The binder covers a largely helical surface on the C-terminal domain of tobacco glutathione S-transferase APIC, extending onto the domain's tail.

Target sequence: DPKKMPIMSVWMEVEGQKFEPHASKLTWELGIKPIIGMTTDDDAVKESEVQLSKVLDIYETRLAESKYLGGDSFTLVDLHHIPNIYYLMSTKVKEVFDSRPRVSAWCADILARPAWVKGLEKLQK

The starting design is an antibody Fv with a heavy chain (HC) and a light chain (LC): VH: EVQLVESGGGLVQPGRSLRLSCTASGFNDILFDADWVRQAPGKGLEWVAEIRLKLFFYHTEYAESVKGRFTISRDDSKSIVYLQMNSLRTEDTALYYCTRHFRSGKYMPGAQEASVWGKGTTVTVSS VL: DIQMTQSPSSVSASVGDRVTITCRASQSISNDLNWYQQKPGKAPKLLIYKASNLQSGVPSRFSGSGSGTDFTLTISSLQPEDFASYFCQQIYSNTQTFGGGTKVEME

In silico complex, binder last:
């Protein structure tokens, strides 16, 4: 749908440039480093939480206007968030998502989608 | 301390059942796929079963040698992975390791794979 | 199932030697191959993932190469702690398989 491509491109850019770097840093510092014997960088975690909060404030506003980030249906834009959100909702960072009601509801919605199992496997690879 | 502890092994007669448990501690294991791998005395490693993390709806896969007899499951609230072994045979005799594995991917550039293994629990199937 | 043929089954070597271990897959597995080290009485330890990536904390004398069907683990200068068994593992297929193992032992 040509009319939806610019909106999707905007939110794909937001995901890739704003959400993903900070969310991935948190997942790395909190979830993976300890397993391989590396020490969590507490300052990096604090900074990433601040930056993620700013991104989620933008998402909270967007989700007041749109059911999903890219529009009224689930798209690749939403899908790209799932791996990090899945993990971070099991950590102290859960509060950052849950303090924003629309973000919290969106997280629950996108995490419950079995039809994207194959797509998630490709992203993990 | 990051560790996996297997339990439930023992000596059983052919045709009987055992349930192995694997408890994770020192890390949050919901990010990880879980596997059972066995090693018969003096032999190599044989993959037995895998259960995916909740994100992949706990999808399971089994080695052909155990399909229909073994069932892998997980309880994320207790950080435990189970292997239910039914209709045991003498060739199932082995040291059973549990594992957790994180696969790196493009969504976490720079992240490394991580693999955690327990010390194993011995299953001996003998009349 | 994808068969993994690992060779040699054993190697006698001295400290300082270059040791090469190979795995051949019965079909292409891209680069979805791991290498593990197992010392007697211990659980396996991941050395290399995705054919060539060294796991954190693994000495740089270990290296992996290959893609498709033929893969190699090299220890450039064997150290006393490297006497162990080594296994390759393919994770390309949903039904994973290990190679038969290679025991590296003191000459």
């Amino acid at each position: 749908d040509p009319k939806k491509m610019p909106i999707m491109s905007v939110w794909m850019e937001v995901e890739g440039q704003k959400f993903e770097p900070h969310a991935s840093k948190l997942t790395w510092e909190l979830g993976i480093k300890p397993i391989i014997g590396m020490t969590t960088d507490d300052d990096a975690v604090k900074e990433s939480e601040v930056q993620l909060s700013k991104v989620l404030d933008i998402y909270e506003t967007r989700l007041a206007e749109s059911k999903y980030l890219g529009g009224d249906s689930f798209t690749l834009v939403d899908l790209h968030h799932i791996p990090n959100i899945y993990y971070l909702m099991s950590t102290k960072v859960k509060e950052v998502f849950d303090s924003r009601p629309r973000v919290s509801a969106w997280c629950a919605d996108i995490l419950a989608r079995p039809a994207w199992v194959k797509g998630l496997e490709k992203l993990q690879k | 301390e990051v560790q996996l502890v297997e339990s439930g092994g023992g000596l059983v007669q052919p045709g009987r059942s055992l349930r192995l448990s694997c408890t994770a501690s020192g890390f949050n294991d919901i990010l990880f796929d879980a596997d059972w791998v066995r090693q018969a005395p003096g032999k190599g490693l044989e993959w037995v079963a895998e259960i995916r993390l909740k994100l992949f709806f706990y999808h399971t896969e089994y080695a052909e040698s155990v399909k229909g007899r073994f069932t892998i499951s997980r309880d994320d609230s207790k950080s435990i992975v189970y292997l239910q072994m039914n209709s045991l045979r003498t060739e199932d005799t082995a040291l059973y390791y549990c594992t957790r594995h994180f696969r790196s991917g493009k969504y976490m550039p720079g992240a490394q794979e991580a693999s955690v293994w327990g010390k194993g629990t011995t299953v001996t199937v003998s009349s | 199932d994808i068969q993994m043929t690992q060779s040699p089954s054993s190697v006698s070597a001295s400290v300082g030697d270059r040791v090469t271990i190979t795995c051949r897959a019965s079909q292409s597995i891209s680069n979805d191959l791991n290498w593990y080290q197992q010392k007697p009485g211990k659980a396996p330890k991941l050395l290399i993932y995705k054919a060539s990536n060294l796991q954190s904390g693994v000495p740089s004398r270990f290296s992996g190469s290959g893609s498709g069907t033929d893969f190699t683990l090299t220890i450039s200068s064997l150290q006393p702690e490297d006497f162990a068994s080594y296994f390759c593992q393919q994770i390309y297929s949903n039904t994973q398989t290990f190679g038969g193992g290679t025991k590296v032992e003191m000459e």

Every structure and binding outcome here comes from computation rather than measurement. Numbering is sequential along each chain. Binder residues carry a chain label, and unlabelled residues belong to the target.

## Candidate 1

Is complex formation with the target favoured or disfavoured by HC Tyr107Gly?

Prediction: Disfavoured. In CDR-H3, HC Tyr107 rests against Pro83, Leu123 and Gln124, and its backbone hydrogen-bonds to Ser24. The variant cannot be placed reliably, but glycine presumably leaves the ring's space empty. The starting design remains the incumbent, the best so far.

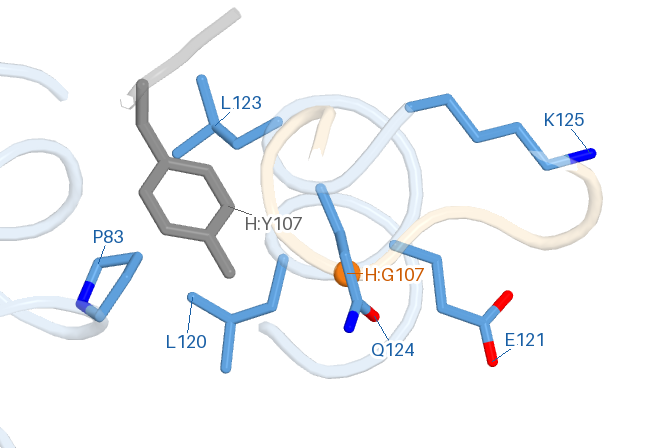
HC Tyr107Gly overlaid on the earlier pose near Pro83, Leu123 and Gln124, with the old side chain gray, the new orange and target residues blue. Throughout, dashed lines are the polar contacts of just the one model drawn; the text counts only contacts that most of the models share.

## Candidate 2

Might the variant with HC Leu31His, Gly105His, Gln112Met and Ala114Trp be expected to bind more poorly?

Prediction: No; binding should be similar. HC His31 gains a backbone hydrogen bond to Tyr87, HC His105 touches Gln124 without glycine's backbone bond, HC Met112 stays on Trp28, and HC Trp114 trades Ile35 for Trp28 and Ile36. The pose shifts and hydrogen bonds to Tyr86 and Ser90 disappear, so gains and losses may cancel. The incumbent stays.

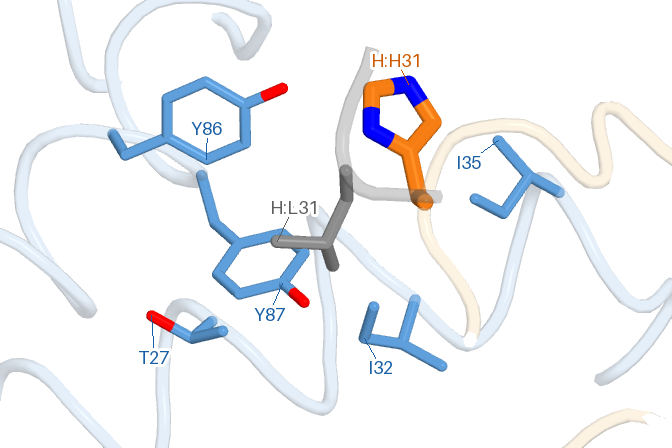
HC Leu31His with Ile32, Ile35 and Tyr87.

## Candidate 3

Is the variant with HC Arg52Lys, Leu53Phe, Phe102Met and Gly105Asp predicted to improve on the incumbent?

Prediction: No, a step backward. In the incumbent, HC Arg52 forms a salt bridge with Glu121, HC Leu53 meets Tyr86, HC Phe102 meets Ile32, and HC Gly105 bonds to Gln124 backbone to backbone. The new contacts are uncertain, and no single mutation can be blamed.

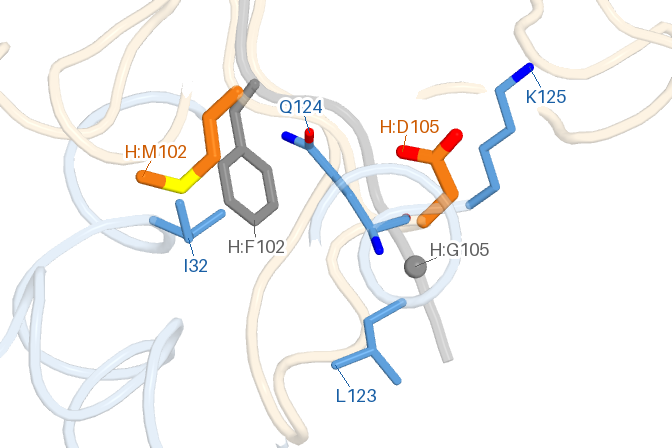
HC Phe102Met and Gly105Asp overlaid on the earlier pose near Ile32 and Gln124.

## Candidate 4

Is complex formation favoured or disfavoured by HC Ala114Asp?

Prediction: Disfavoured. HC Ala114 in CDR-H3 lies against Ile35. No dependable pose emerges for aspartate, whose charge is probably costly beside this hydrophobic side chain.

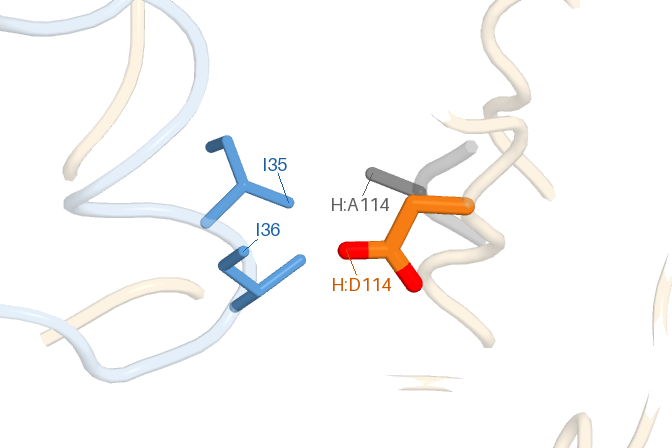
HC Ala114Asp overlaid on the earlier pose near Ile35 and Ile36.

## Candidate 5

Might HC Phe32Trp, Leu53Trp, Phe57Trp and Ala114Phe together be expected to weaken binding?

Prediction: Yes, poorer binding is expected. The original side chains already make hydrophobic contacts, collectively covering Ile32, Ile35, Tyr86, Pro114 and Val117. Enlarging them all may crowd the interface, though there is no trustworthy pose to confirm it.

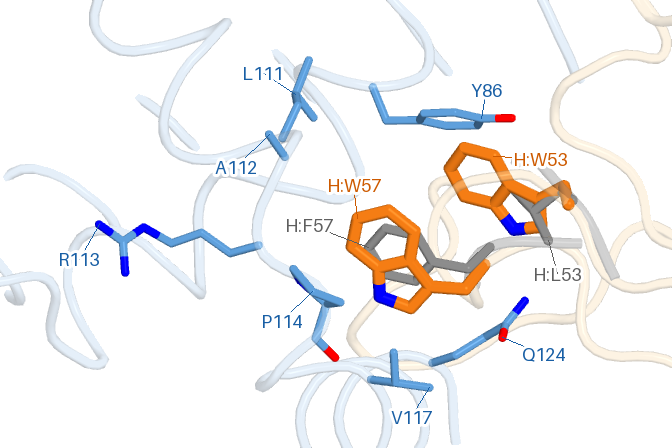
HC Phe57Trp and Leu53Trp overlaid on the earlier pose near Tyr86, Pro114 and Val117.

## Candidate 6

Is HC Phe102Tyr predicted to be an improvement on the incumbent?

Prediction: No, a step backward. HC Phe102 in CDR-H3 leans on Ile32. The variant's placement is uncertain, but the added hydroxyl may lack a hydrogen-bond partner there.

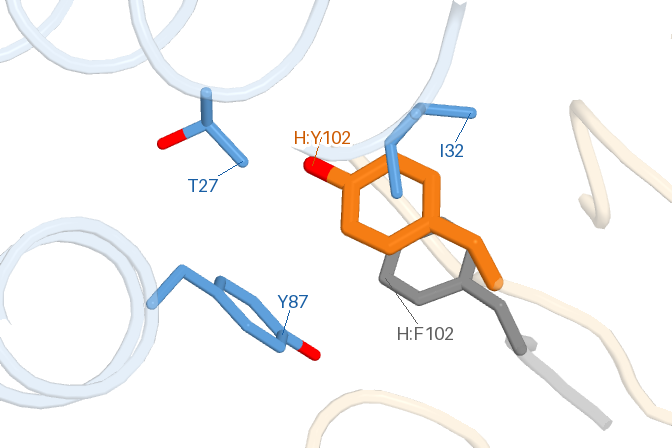
HC Phe102Tyr with Thr27, Ile32 and Tyr87.

## Candidate 7

Is complex formation favoured or disfavoured by HC Phe32Ile, Phe56Tyr, Phe57Asn and Tyr107His?

Prediction: Favoured. HC Tyr56 keeps the old ring's contacts and adds a hydrogen bond to Gln124. The others shed contacts, with HC Ile32 retaining only Ile35, HC Asn57 only Val117 and HC His107 only Pro83. Elsewhere, HC Leu31 gains a backbone bond to Tyr87, which HC Phe102 now also touches, while HC Arg52 loses its bond to Gln124. Credit cannot be divided, and all four mutations enter the new incumbent.

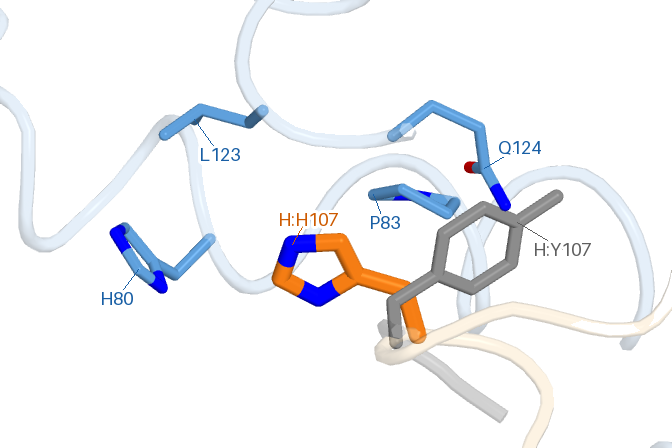
HC Tyr107His with His80, Pro83, Leu123 and Gln124.

## Candidate 8

Might the HC Gln112Pro variant be expected to bind more poorly?

Prediction: No; it should bind better. Proline keeps glutamine's contact with Trp28, while HC Ala114 also reaches Trp28 and HC Val2 regains Ile35. Proline's ring suits an aromatic face and may steady CDR-H3. The mutation is carried forward.

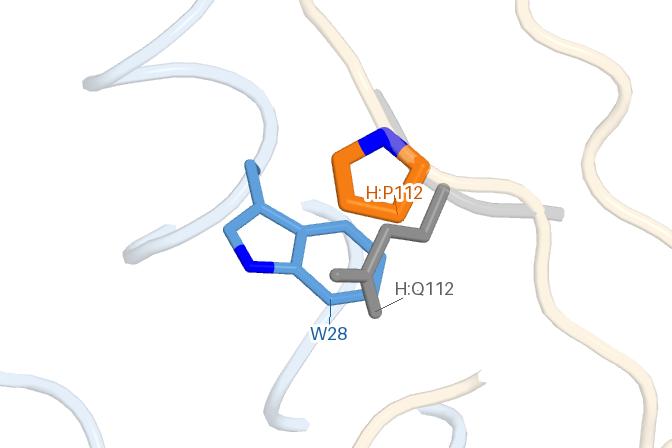
HC Gln112Pro beside Trp28, with the old binder overlaid on the new pose.

## Candidate 9

Is HC Leu53Ile predicted to improve on the incumbent?

Prediction: No, roughly equal. In CDR-H2, leucine touches Tyr86 and Tyr87, whereas isoleucine reaches only Tyr86. Similar size and hydrophobicity apparently suffice. Leucine stays.

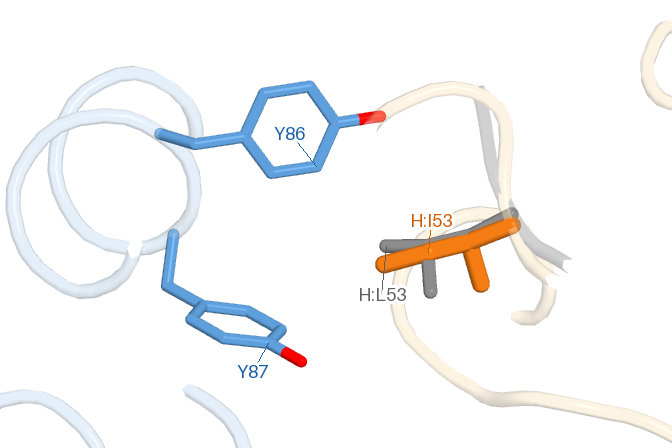
HC Leu53Ile with Tyr86 and Tyr87.

## Candidate 10

Is complex formation favoured or disfavoured by HC Leu31Tyr, Glu50Gln, Arg52Met and Pro109Tyr?

Prediction: Strongly disfavoured. In the incumbent, HC Leu31 nestles among Tyr86, Tyr87 and Ser90, HC Glu50 forms a salt bridge with Lys125, HC Arg52 grazes the tail, and HC Pro109 meets Glu20. The variant has no reliable pose. Lost charge pairing and added bulk are plausible causes, but neither is isolated.

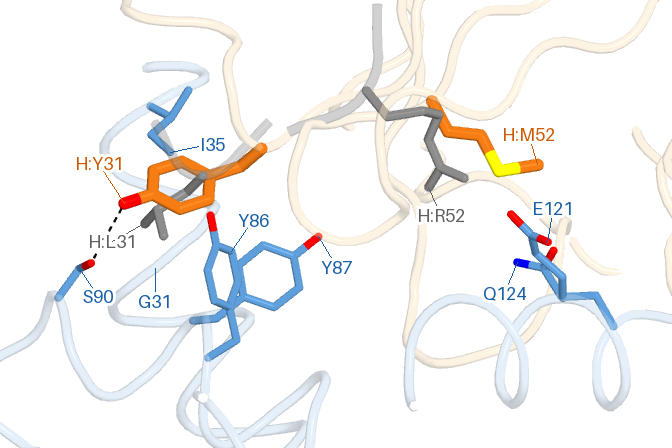
HC Leu31Tyr and Arg52Met with Tyr86, Tyr87, Glu121 and Gln124.

## Candidate 11

Might the HC His107Phe variant be expected to bind more poorly?

Prediction: No; it should bind better. Phenylalanine keeps histidine's contacts with His80 and Pro83 and adds Leu120 and Leu123. A nonpolar ring seems to fill this leucine-lined site well, consistent with glycine's earlier setback. This becomes the incumbent.

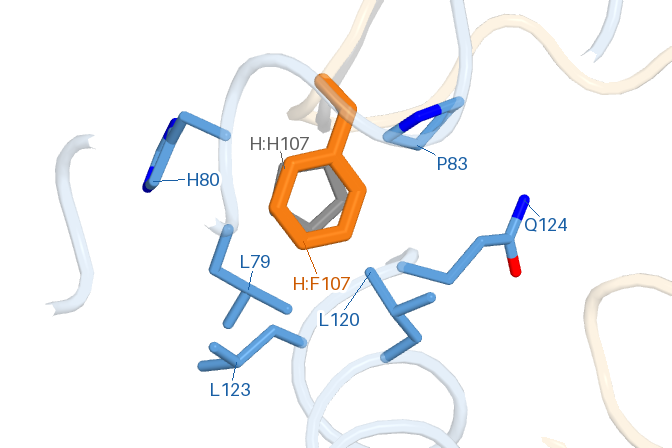
HC His107Phe with His80, Pro83, Leu120 and Leu123.

## Candidate 12

Is HC Pro112Ser predicted to be an improvement on the incumbent?

Prediction: No, a large step backward. Proline sits against Trp28, while serine makes no lasting contact with the target. The small polar replacement probably sacrifices both nonpolar surface and loop rigidity.

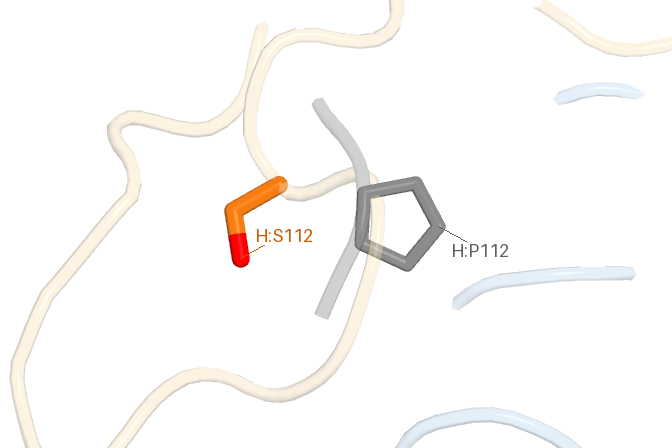
HC Pro112Ser, with the old binder overlaid on the new pose and no target residue near enough to draw.

## Candidate 13

Is complex formation favoured or disfavoured by HC Ile32Phe?

Prediction: Favoured. Both side chains touch Ile35 from CDR-H1, so the local contact does not explain the gain. The benefit may be indirect, as HC Glu50 gains a salt bridge with Lys125 and HC Arg52 a hydrogen bond to the Gln124 backbone. The restored phenylalanine is kept, showing that a winning group of mutations can include one worth undoing later.

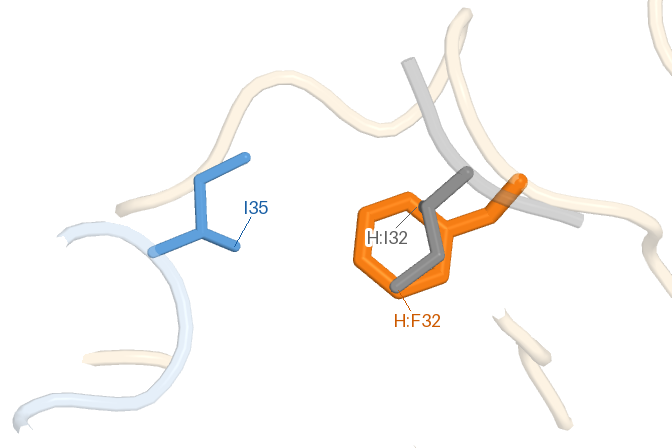
HC Ile32Phe beside Ile35.

## Candidate 14

Might the HC Asn57Gly variant be expected to bind more poorly?

Prediction: No; binding should be similar. Asparagine only brushes Glu121 and glycine only brushes Val117, suggesting that this CDR-H2 side chain contributes little. HC Arg52 loses its bond to Gln124 without evident cost. The incumbent stays.

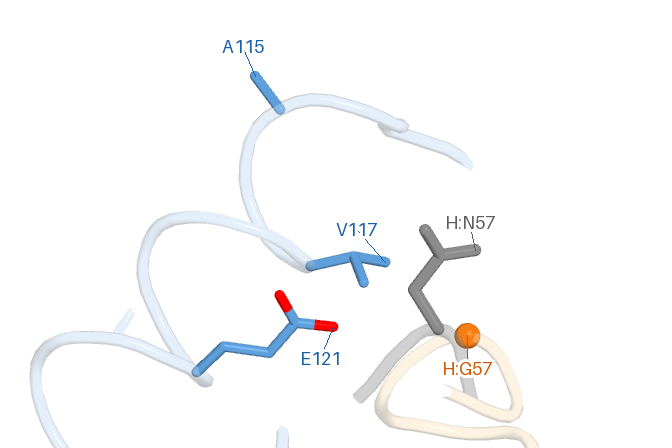
HC Asn57Gly with Ala115, Val117 and Glu121.

## Candidate 15

Is HC Tyr56Phe predicted to improve on the incumbent?

Prediction: No, a large step backward. Both CDR-H2 rings lie against Leu120 and Glu121, and phenylalanine also reaches Gln124. The hydroxyl appears important, but the contacts do not explain why, since its earlier hydrogen bond is not seen in the incumbent.

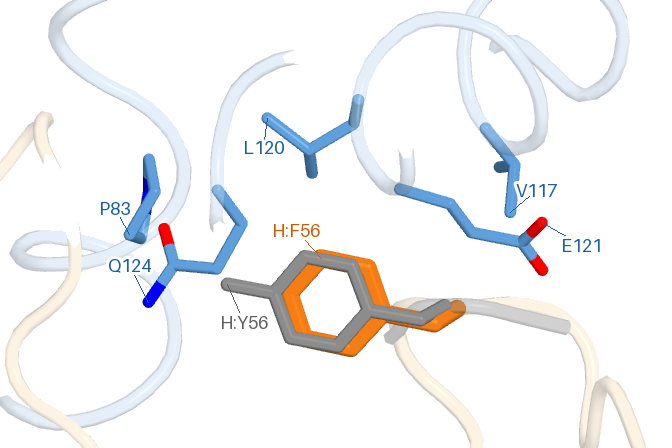
HC Tyr56Phe with Leu120, Glu121 and Gln124.

## Candidate 16

Is complex formation favoured or disfavoured by HC Leu53Asn?

Prediction: Strongly disfavoured. Asparagine replaces leucine's nonpolar contact with Tyr87 by a hydrogen bond. Given that isoleucine is tolerated, the position likely needs hydrophobic surface, and the new bond may not repay stripping water from an amide.

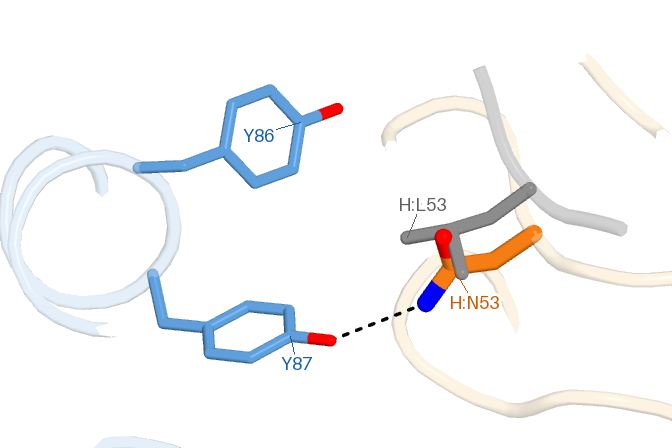
HC Leu53Asn with Tyr86 and Tyr87.

## Candidate 17

Might the HC Arg52Glu variant be expected to bind more poorly?

Prediction: Yes, far poorer binding is expected. Arginine's bond to the Gln124 backbone gives way to a salt bridge between glutamate and Lys118. The pose shifts, restoring hydrogen bonds to Tyr86 and Ser90 but separating HC Glu50 from Lys125 and HC Phe102 from Tyr87. Reversing this CDR-H2 charge seems to cost more across the interface than it gains.

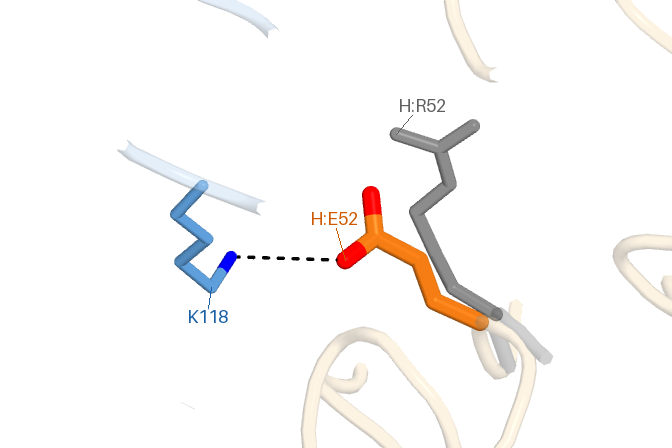
HC Arg52Glu beside Lys118, with the old binder overlaid on the new pose.

## The final design

The overall best is candidate 13, predicted to bind far better than the start. It carries HC Phe56Tyr, Phe57Asn, Tyr107Phe and Gln112Pro.

Final sequence: VH: EVQLVESGGGLVQPGRSLRLSCTASGFNDILFDADWVRQAPGKGLEWVAEIRLKLYNYHTEYAESVKGRFTISRDDSKSIVYLQMNSLRTEDTALYYCTRHFRSGKFMPGAPEASVWGKGTTVTVSS VL: DIQMTQSPSSVSASVGDRVTITCRASQSISNDLNWYQQKPGKAPKLLIYKASNLQSGVPSRFSGSGSGTDFTLTISSLQPEDFASYFCQQIYSNTQTFGGGTKVEME

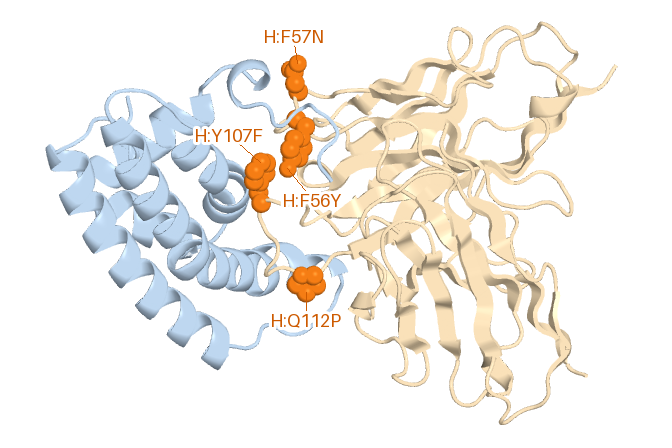
The final complex, with the target pale blue, the binder pale orange and side chains that differ from the start as orange spheres.

## What this target wants

The predictions favour a largely hydrophobic interface carried by the HC. The clearest preferences are phenylalanine at HC 107 against His80, Pro83 and Leu120, proline at HC 112 against Trp28, and tyrosine at HC 56 against Leu120 and Glu121. They also favour phenylalanine at HC 32 and HC 102, and leucine or isoleucine at HC 53. HC Glu50 and HC Arg52 supply polar contacts to the tail, while HC 57 tolerates losing its side chain.

The predictions argue against negative charge at HC 52 or HC 114, small polar residues at HC 53 or HC 112, glycine at HC 107, and enlarging HC 32, 53, 57 and 114 together. A ring hydroxyl must be judged by its site, being favoured at HC 56 and disfavoured at HC 102.